# Reading an antibody interface, edit by edit

The starting design is an antibody Fv set against a DUF2188 domain-containing protein from Enterobacteriaceae.

Target sequence: MDNYHITKDGDKWKLQKEGNERPSKTATTKNEIVEEMREFMKDKTGSVKIHKEDGRIQEERTYQRKDDPKKSKG

Starting design: VH: DVQLQESGPGLVKPSQSLSLTCSVTGYSISSSYRWSWIRQFPGNKLEWMGYIFGSGRTYFNPSLKSRFSITRDTSKNQFFLKLNSVTTEDTATYYCTRDSEDDGDPEFWGQGTSVTVSS VL: DIQLTQTTSSLSASLGDRVTISCRASQDIRKYLNWYQQKPDGTVKLLIYYASNLQSGVPSRFTASGSGRDYSLAISNLEQEDIATYFCQQDYDRPYTFGGGTKLEIK

The two are predicted to dock like this:
């Protein structure tokens, strides 16, 4: 099960997998990064902890993958 | 293996529309990745044009916004660019890409296709 | 838009040398800086992501560092295959932008 966080990073918000150096997604506003996260998590199984600006966790959302994108026909 | 291949006309007349296809094999364009168009002008300057998500949502470079669109056909595993009202300044090599999302995740670029806008 | 400046547009060096290519951003981009290699045939590859992370399959003689506005790519033990143009690119804020490129030639 993959664990992600939405945190503030300077003037931006980022979505980042625990243990990764690189953010998976970034956005200007919190609302925008939440929308990016919904798109990103559509084909993934995991949890996302959404933080406040002060760093405390505001909420957690969980996701379950339904389809395997590698099975698509090209 | 994931492969991307650009195709389309190499010559377009000013004021017409440029349409290009990116054909993708080895991975679904319905996935959560960002599927992008990037162009390179004569003189080597690179410009990010925009991307489409697997859901169909798009983001564009503001310099192109009213002229540029990206669409897709998930049944053919293809995404497309359309650039309206072209001028000679749109002469470039056009690349399609799949971005990387995580550490160690590969990024894929097509070979590029040359487009000349000329009378 | 965030501008990236590569002040050296062309660079000539010998096999076995170490070279450093600089990239300066018009604002703090908090390590959201990637390096790309474009071979003479037009092929583009990601070398470095997030300022300093080596992409899988890239030789360890490529290294990179930086923070804030200032970033660099170093290539040690130059080989013939390193003849290319090197671009920095930021993905801190849309529109994503590229540096002007640094063409590396080996004499």
């Amino acid at each position: 099960m993959d664990n992600y966080h939405i945190t503030k990073d300077g003037d931006k918000w980022k979505l980042q997998k625990e243990g990764n150096e690189r953010p998976s997604k970034t956005a200007t506003t919190k609302n925008e990064i939440v929308e990016e996260m919904r798109e990103f998590m559509k084909d993934k199984t995991g949890s996302v902890k959404i933080h406040k600006e002060d760093g405390r966790i505001q909420e957690e959302r969980t996701y379950q993958r339904k389809d395997d994108p590698k099975k698509s026909k090209g | 293996d994931v492969q991307l291949q650009e195709s389309g006309p190499g010559l377009v007349k000013p004021s017409q529309s440029l349409s290009l296809t990116c054909s993708v094999t080895g991975y679904s364009i319905s996935s959560s990745y960002r599927w992008s168009w990037i162009r390179q002008f004569p003189g080597n300057k690179l410009e990010w044009m925009g991307y489409i998500f697997g859901s169909g949502r798009t983001y564009f470079n503001p310099s192109l916004k009213s002229r540029f669109s990206i669409t897709r056909d998930t049944s053919k595993n293809q995404f497309f660019l359309k650039l309206n009202s072209v001028t000679t300044e749109d002469t470039a090599t056009y690349y399609c890409t799949r971005d990387s999302e995580d550490d160690g995740d590969p990024e894929f670029w097509g070979q590029g296709t040359s487009v000349t806008v000329s009378s | 838009d965030i501008q990236l400046t590569q002040t050296t547009s062309s660079l000539s060096a010998s096999l076995g040398d170490r070279v450093t290519i600089s990239c300066r951003a018009s604002q703090d981009i908090r390590k959201y800086l990637n390096w790309y290699q474009q071979k003479p045939d037009g092929t583009v590859k990601l070398l470095i992501y997030y300022a300093s992370n080596l992409q899988s399959g890239v030789p360890s003689r490529f290294t990179a560092s930086g923070s804030g506005r200032d970033y660099s790519l170093a290539i040690s033990n130059l080989e013939q295959e390193d003849i290319a143009t090197y671009f920095c690119q930021q993905d801190y804020d849309r529109p994503y932008t590229f540096g002007g490129g640094t063409k590396l030639e080996i004499k």

Numbering runs sequentially along each chain, not by an antibody scheme. Binder residues are marked VH or VL, and unmarked residues belong to the target. All structures and outcomes here are computed predictions, not measurements.

CDR-H3 lies along the loop and strand from Asn20 to Lys25, with CDR-L2 beside it. CDR-H1, CDR-H2 and VL Arg94 meet a helix bearing Glu32, Glu35, Glu36, Glu39 and Phe40, while CDR-L1 and CDR-L3 cover Asp9 to Lys12. This design is the current lead as the rounds begin.

## Round 1: VL Asp91

The edit puts glutamine in place of VL Asp91, a CDR-L3 residue that only grazes Arg22 and Thr26. Is it true that this leaves binding unaffected?

No, predicted binding drops sharply, and the variant has no reliable pose. Such faint contacts do not explain the drop, though a negative charge near Arg22 may matter.

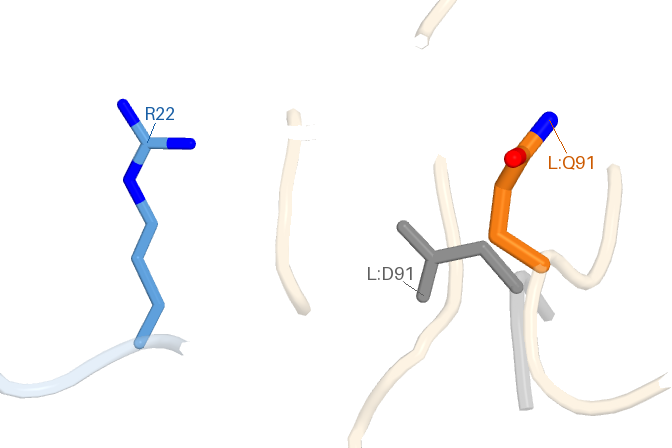
Glutamine in place of VL Asp91 near Arg22, with the old side chain gray, the new one orange and the target's residues blue. The close-ups each come from a single predicted structure, whose polar contacts are dashed; some don't hold up in repeat predictions, and the text doesn't count them.

## Round 2: VH Asp102

In CDR-H3, VH Asp102 hydrogen-bonds to Ser24. Gain, loss or no change from threonine in its place?

A predicted loss. Threonine only brushes Pro23, Ser24 and Lys25, and the salt bridge from VH Arg57 to Glu35 also goes. The branched, neutral side chain probably cannot reproduce aspartate's hold on the strand.

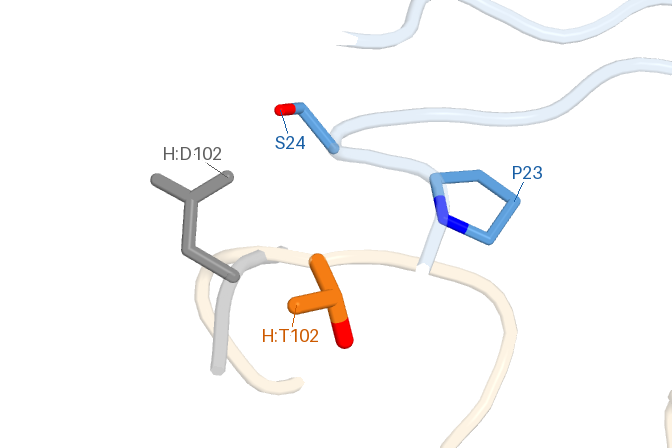
Threonine in place of VH Asp102 by Pro23 and Ser24, with the old binder laid onto the new pose.

## Round 3: VL Tyr50

VL Tyr50, in CDR-L2, rests against Glu21, Arg22 and Pro23. True or false: methionine in its place costs some binding.

False; predicted binding improves, and this variant becomes the current lead. Methionine packs against Arg22 and Pro23, while VH Phe53 gains contact with Lys25 and VH Tyr59 a hydrogen bond to Glu36. A flexible side chain may let the whole Fv settle better than a rigid ring does.

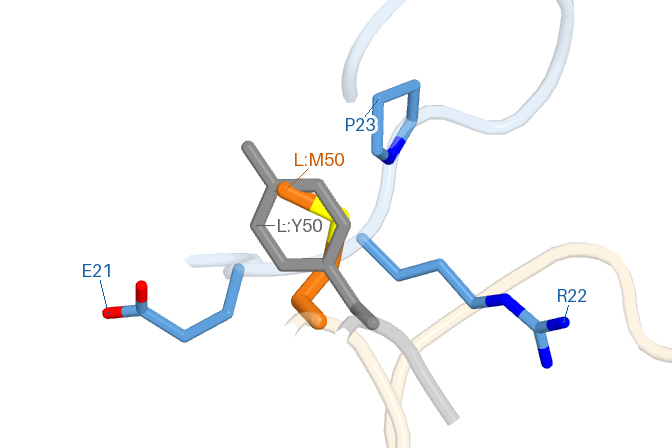
Methionine in place of VL Tyr50 beside Glu21, Arg22 and Pro23.

## Round 4: VH Tyr59

Arginine goes in place of VH Tyr59, a CDR-H2 residue that leans on Glu36 and hydrogen-bonds to it. Is the variant worse at binding than the current lead?

Yes, it is predicted to be far worse, with no dependable pose. Arginine looks suited to an acidic helix, but VH Arg34, VH Arg57 and VL Arg94 already serve that patch. Crowded positive charge, or loss of the ring, could be responsible.

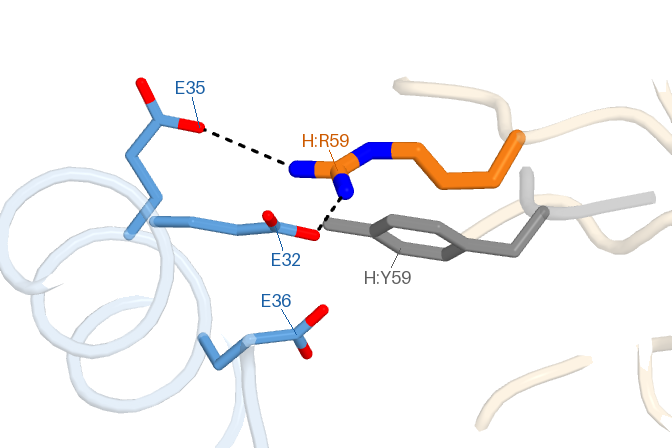
Arginine in place of VH Tyr59 near Glu32, Glu35 and Glu36.

## Round 5: VL Tyr92

VL Tyr92, in CDR-L3, lies against Lys12 and hydrogen-bonds to the backbone of Asp11. Does phenylalanine in its place outperform the current lead?

No, it underperforms by a wide margin in the prediction, and its placement becomes uncertain. Only the hydroxyl is removed, which suggests that the bond to Asp11 helps anchor this loop.

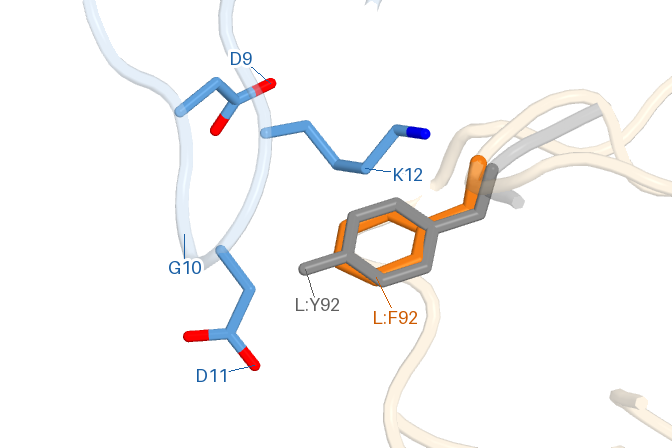
Phenylalanine in place of VL Tyr92 near Asp9, Gly10, Asp11 and Lys12, with the variant laid onto the earlier pose.

## Round 6: VL Tyr96

Also in CDR-L3, VL Tyr96 makes glancing contact with Thr26. Is phenylalanine in its place tolerated without loss of affinity?

Yes, predicted affinity is about the same, and the current lead stays. Phenylalanine makes no lasting target contact. This hydroxyl has no hydrogen bond to the target to lose, which probably makes it dispensable.

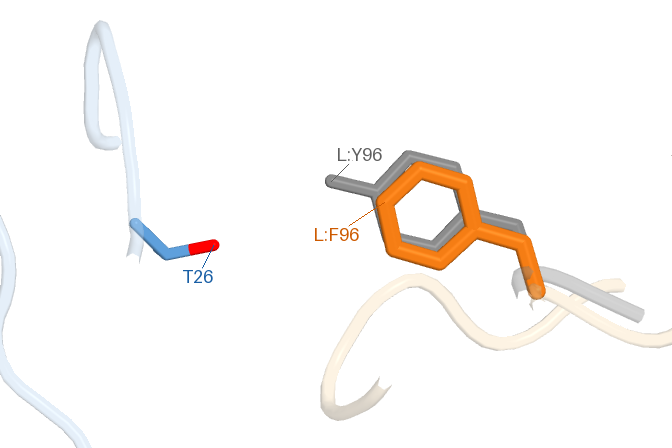
Phenylalanine in place of VL Tyr96 near Thr26.

## Round 7: VL Asp91

Glutamine again goes in place of VL Asp91, which in the current lead forms a salt bridge with Arg22. Is binding unaffected in this setting?

No, computed binding falls steeply, again without a trustworthy pose. Glutamine can hydrogen-bond but has no charge, so the two results together suggest that this position needs a short, acidic side chain.

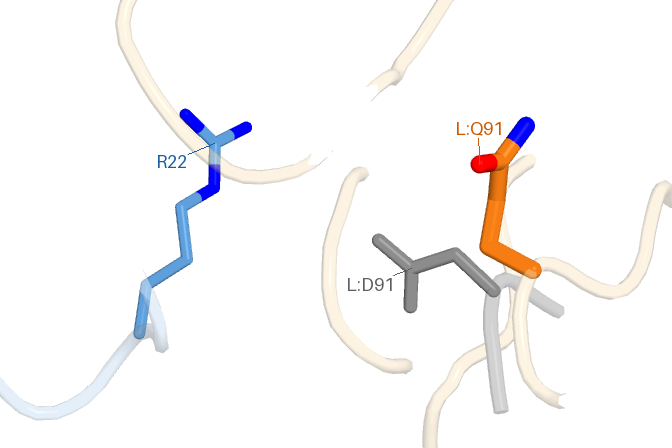
Glutamine in place of VL Asp91 beside Arg22.

## Round 8: VH Ser100

VH Ser100, in CDR-H3, hydrogen-bonds to Arg22. Gain, loss or no change from alanine in its place?

A predicted gain, and the edit joins VL Met50 in the current lead. Alanine packs against Arg22, and VH Arg34 picks up a hydrogen bond to the Thr26 backbone, although several other contacts lapse. A small nonpolar group may suit the arginine's flank better than a hydroxyl that must shed water.

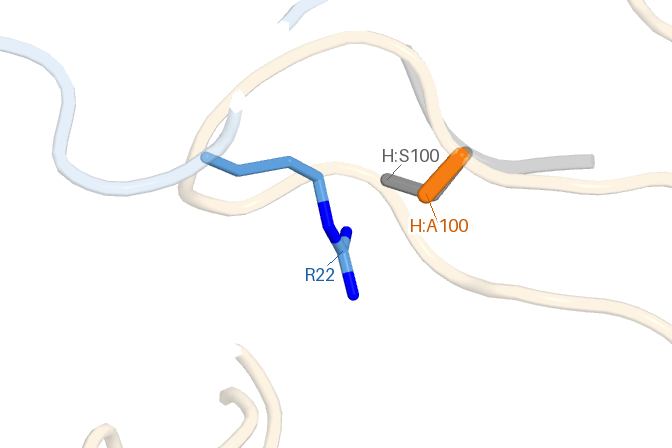
Alanine in place of VH Ser100 beside Arg22.

## Round 9: VH Asp103

In CDR-H3, VH Asp103 nestles against Asn20 and Glu21 and hydrogen-bonds to the backbone of Glu21 and Arg22. True or false: serine in its place costs some binding.

True, and the predicted loss is large. Serine keeps both backbone bonds but no longer packs against Glu21, and VH Ala100 loses contact with Arg22. These shifts hardly explain so large a drop; a carboxylate may simply grip backbone amides more firmly than a hydroxyl.

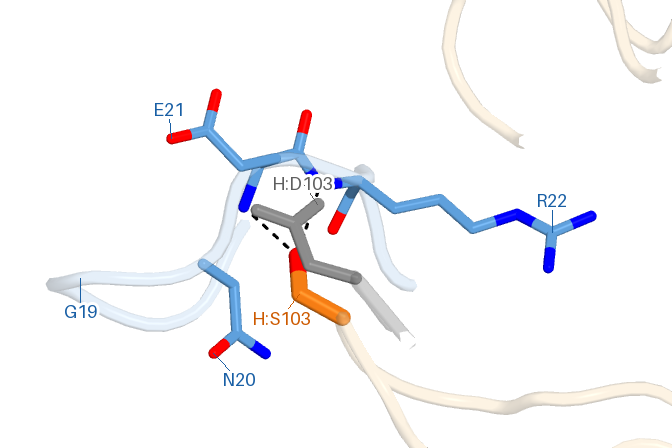
Serine in place of VH Asp103 along Gly19, Asn20, Glu21 and Arg22.

## Round 10: VL Tyr32

Histidine goes in place of VL Tyr32, a CDR-L1 residue that hydrogen-bonds to Asp9 and packs against Asp9, Pro23 and Thr26. Is the variant worse than the current lead?

Yes, modelled binding is much worse, and no convincing pose emerges. Histidine is aromatic but shorter, and probably cannot reach Asp9 while covering Pro23 and Thr26.

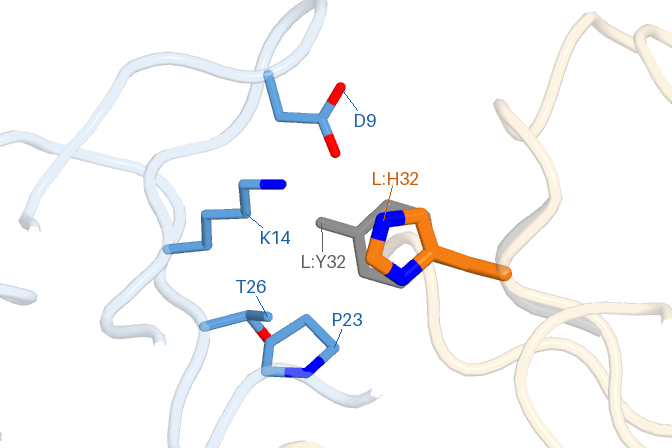
Histidine in place of VL Tyr32 near Asp9, Lys14, Pro23 and Thr26, with the variant laid onto the earlier pose.

## Round 11: VH Glu101

VH Glu101, in CDR-H3, forms a salt bridge with Lys25, packs against it and Phe40, and bonds through its backbone to Ser24. Does tyrosine in its place outperform the current lead?

No, it is predicted to underperform. Tyrosine touches all three residues and hydrogen-bonds to Lys25, but the salt bridge and backbone bond disappear, and VH Arg34 lets go of Thr26 and Glu36. The ring apparently cannot make up for the lost charge and disturbed neighbours.

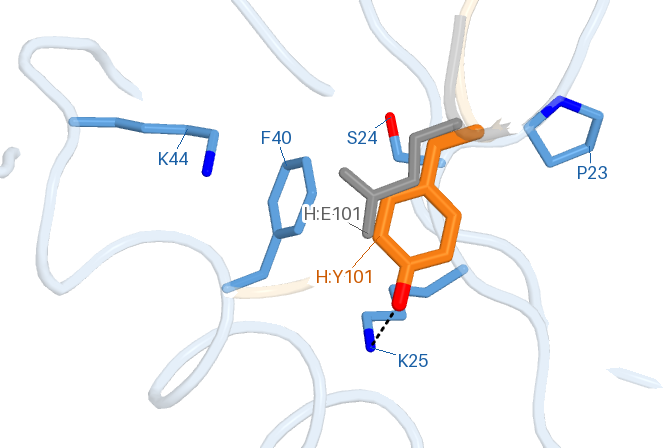
Tyrosine in place of VH Glu101 among Pro23, Ser24, Lys25, Phe40 and Lys44.

## Round 12: VH Arg57

VH Arg57, in CDR-H2, forms a salt bridge with Glu35. Is lysine in its place tolerated without loss of affinity?

Yes, expected affinity is essentially unchanged, and the current lead keeps arginine. Lysine makes the same bridge, so either long, basic side chain seems to serve.

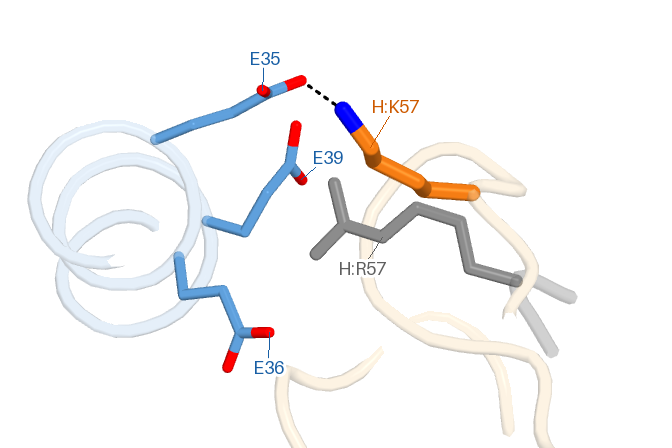
Lysine in place of VH Arg57 near Glu35, Glu36 and Glu39.

## Round 13: VL Arg30

In CDR-L1, VL Arg30 lies over Asp9 and Gly10 and forms a salt bridge with Asp9. Is it true that histidine in its place leaves binding unaffected?

Yes, predicted binding is about level, so the edit is not kept. Histidine touches only Gly10, and the bridge from VH Arg57 to Glu35 also lapses. Both bridges seem to contribute little, perhaps because water competes for them.

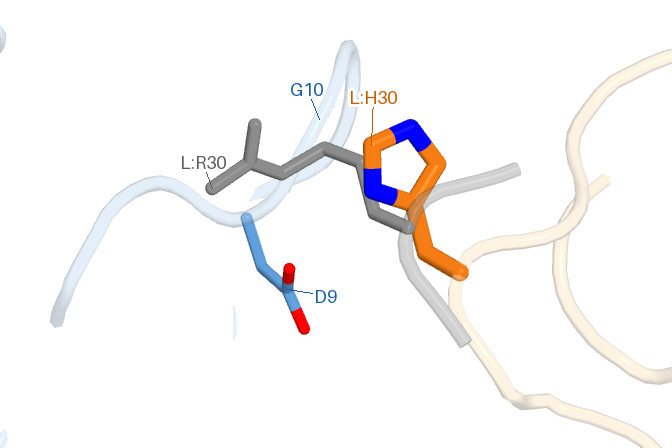
Histidine in place of VL Arg30 by Asp9 and Gly10.

## Round 14: VL Tyr32

VL Tyr32 still bonds to Asp9 and covers Pro23 and Thr26. Gain, loss or no change from aspartate in its place?

A large predicted loss, with no settled pose. Aspartate removes the ring and brings a like charge toward Asp9. Since histidine also fares badly, tyrosine's size and reach are the likelier common explanation.

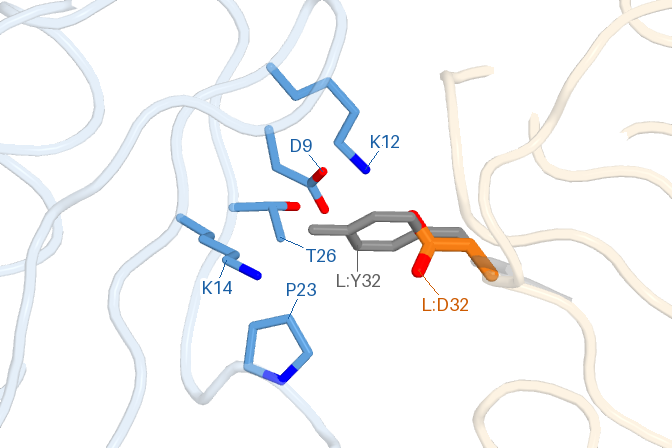
Aspartate in place of VL Tyr32 near Asp9, Lys12, Lys14, Pro23 and Thr26.

## Round 15: VH Tyr59

In the current lead, VH Tyr59 hydrogen-bonds to Glu32. True or false: phenylalanine in its place costs some binding.

False; predicted binding is retained, and the current lead stands. Phenylalanine loses the hydrogen bond and merely skims Glu36. Set beside the arginine result, this suggests that a neutral ring matters here more than the hydroxyl.

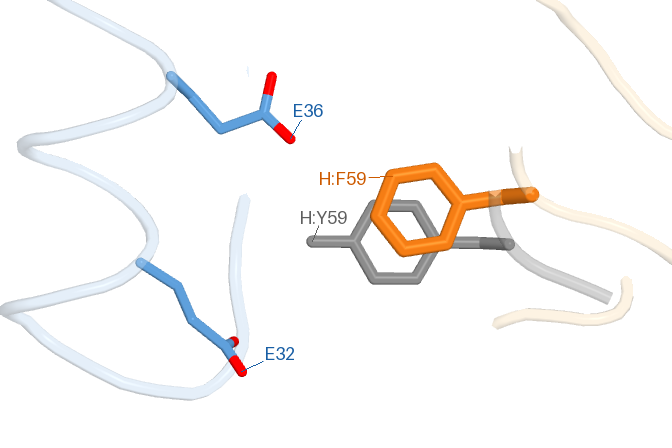
Phenylalanine in place of VH Tyr59 near Glu32 and Glu36.

## Round 16: VH Arg34

Glutamate goes in place of VH Arg34, a CDR-H1 residue that forms a salt bridge with Glu36, bonds to the Thr26 backbone and sits near the like charge of Lys25. Is the variant worse than the current lead?

No, it is predicted to be better, and the edit is kept. Glutamate takes over the salt bridge with Lys25 from VH Glu101. VL Arg94 now bonds to the Thr26 backbone, VH Tyr59 to Glu36, and VH Phe53 packs against Lys25. Turning repulsion into attraction probably drives the gain, with neighbours covering arginine's former partners.

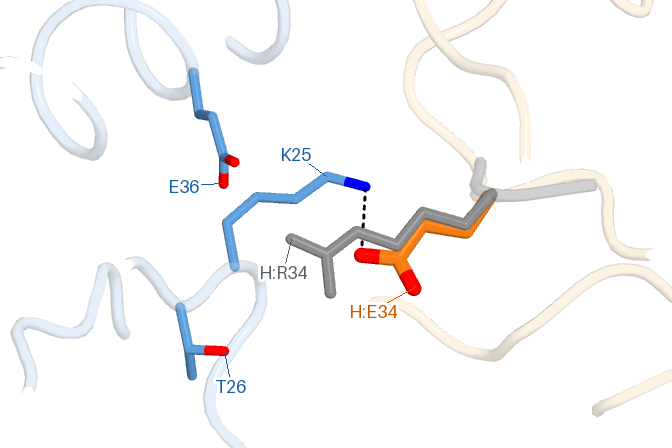
Glutamate in place of VH Arg34 near Lys25, Thr26 and Glu36.

## The final design

The best design carries VL Met50, VH Ala100 and VH Glu34. It is predicted to bind far better than the start, with a confidently modelled interface.

Final design: VH: DVQLQESGPGLVKPSQSLSLTCSVTGYSISSSYEWSWIRQFPGNKLEWMGYIFGSGRTYFNPSLKSRFSITRDTSKNQFFLKLNSVTTEDTATYYCTRDAEDDGDPEFWGQGTSVTVSS VL: DIQLTQTTSSLSASLGDRVTISCRASQDIRKYLNWYQQKPDGTVKLLIYMASNLQSGVPSRFTASGSGRDYSLAISNLEQEDIATYFCQQDYDRPYTFGGGTKLEIK

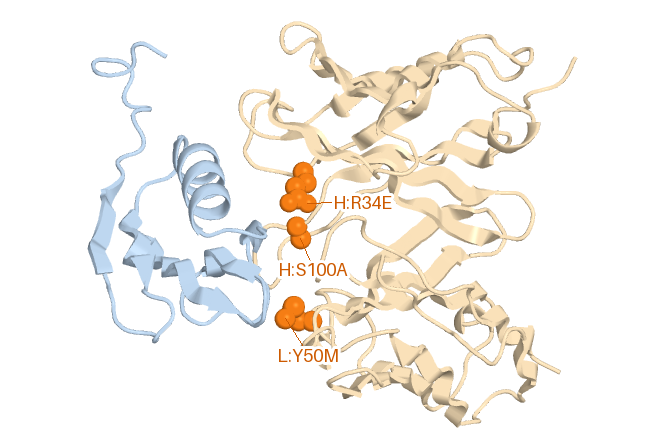
The whole final complex, with the target pale blue, the binder pale orange and the changed side chains as orange spheres.

## What this target wants

The predictions favor acidic side chains toward the target's basic residues: VH Glu34 at Lys25, VH Glu101 and VH Asp102 (finally paired with Lys44 and Lys17), and VL Asp91 near Arg22. VH Asp103 holds the backbone of Glu21 and Arg22. Along the same stretch they favor modest nonpolar packing, from VH Ala100 on Arg22 and VL Met50 on Pro23.

Tyrosine is favored at VL positions 32 and 92, bonding to Asp9 and the Asp11 backbone. At the helix, either tyrosine or phenylalanine serves at VH position 59; VH Phe53, VH Ser55 and VL Arg94 also make contacts there but are untested. VH position 57 and VL positions 30 and 96 tolerate the edits tried.

The predictions argue against neutralizing the acidic positions of CDR-H3 or VL Asp91, shortening VL Tyr32, stripping the hydroxyl from VL Tyr92, and having arginine at VH position 59 or beside Lys25 at VH position 34.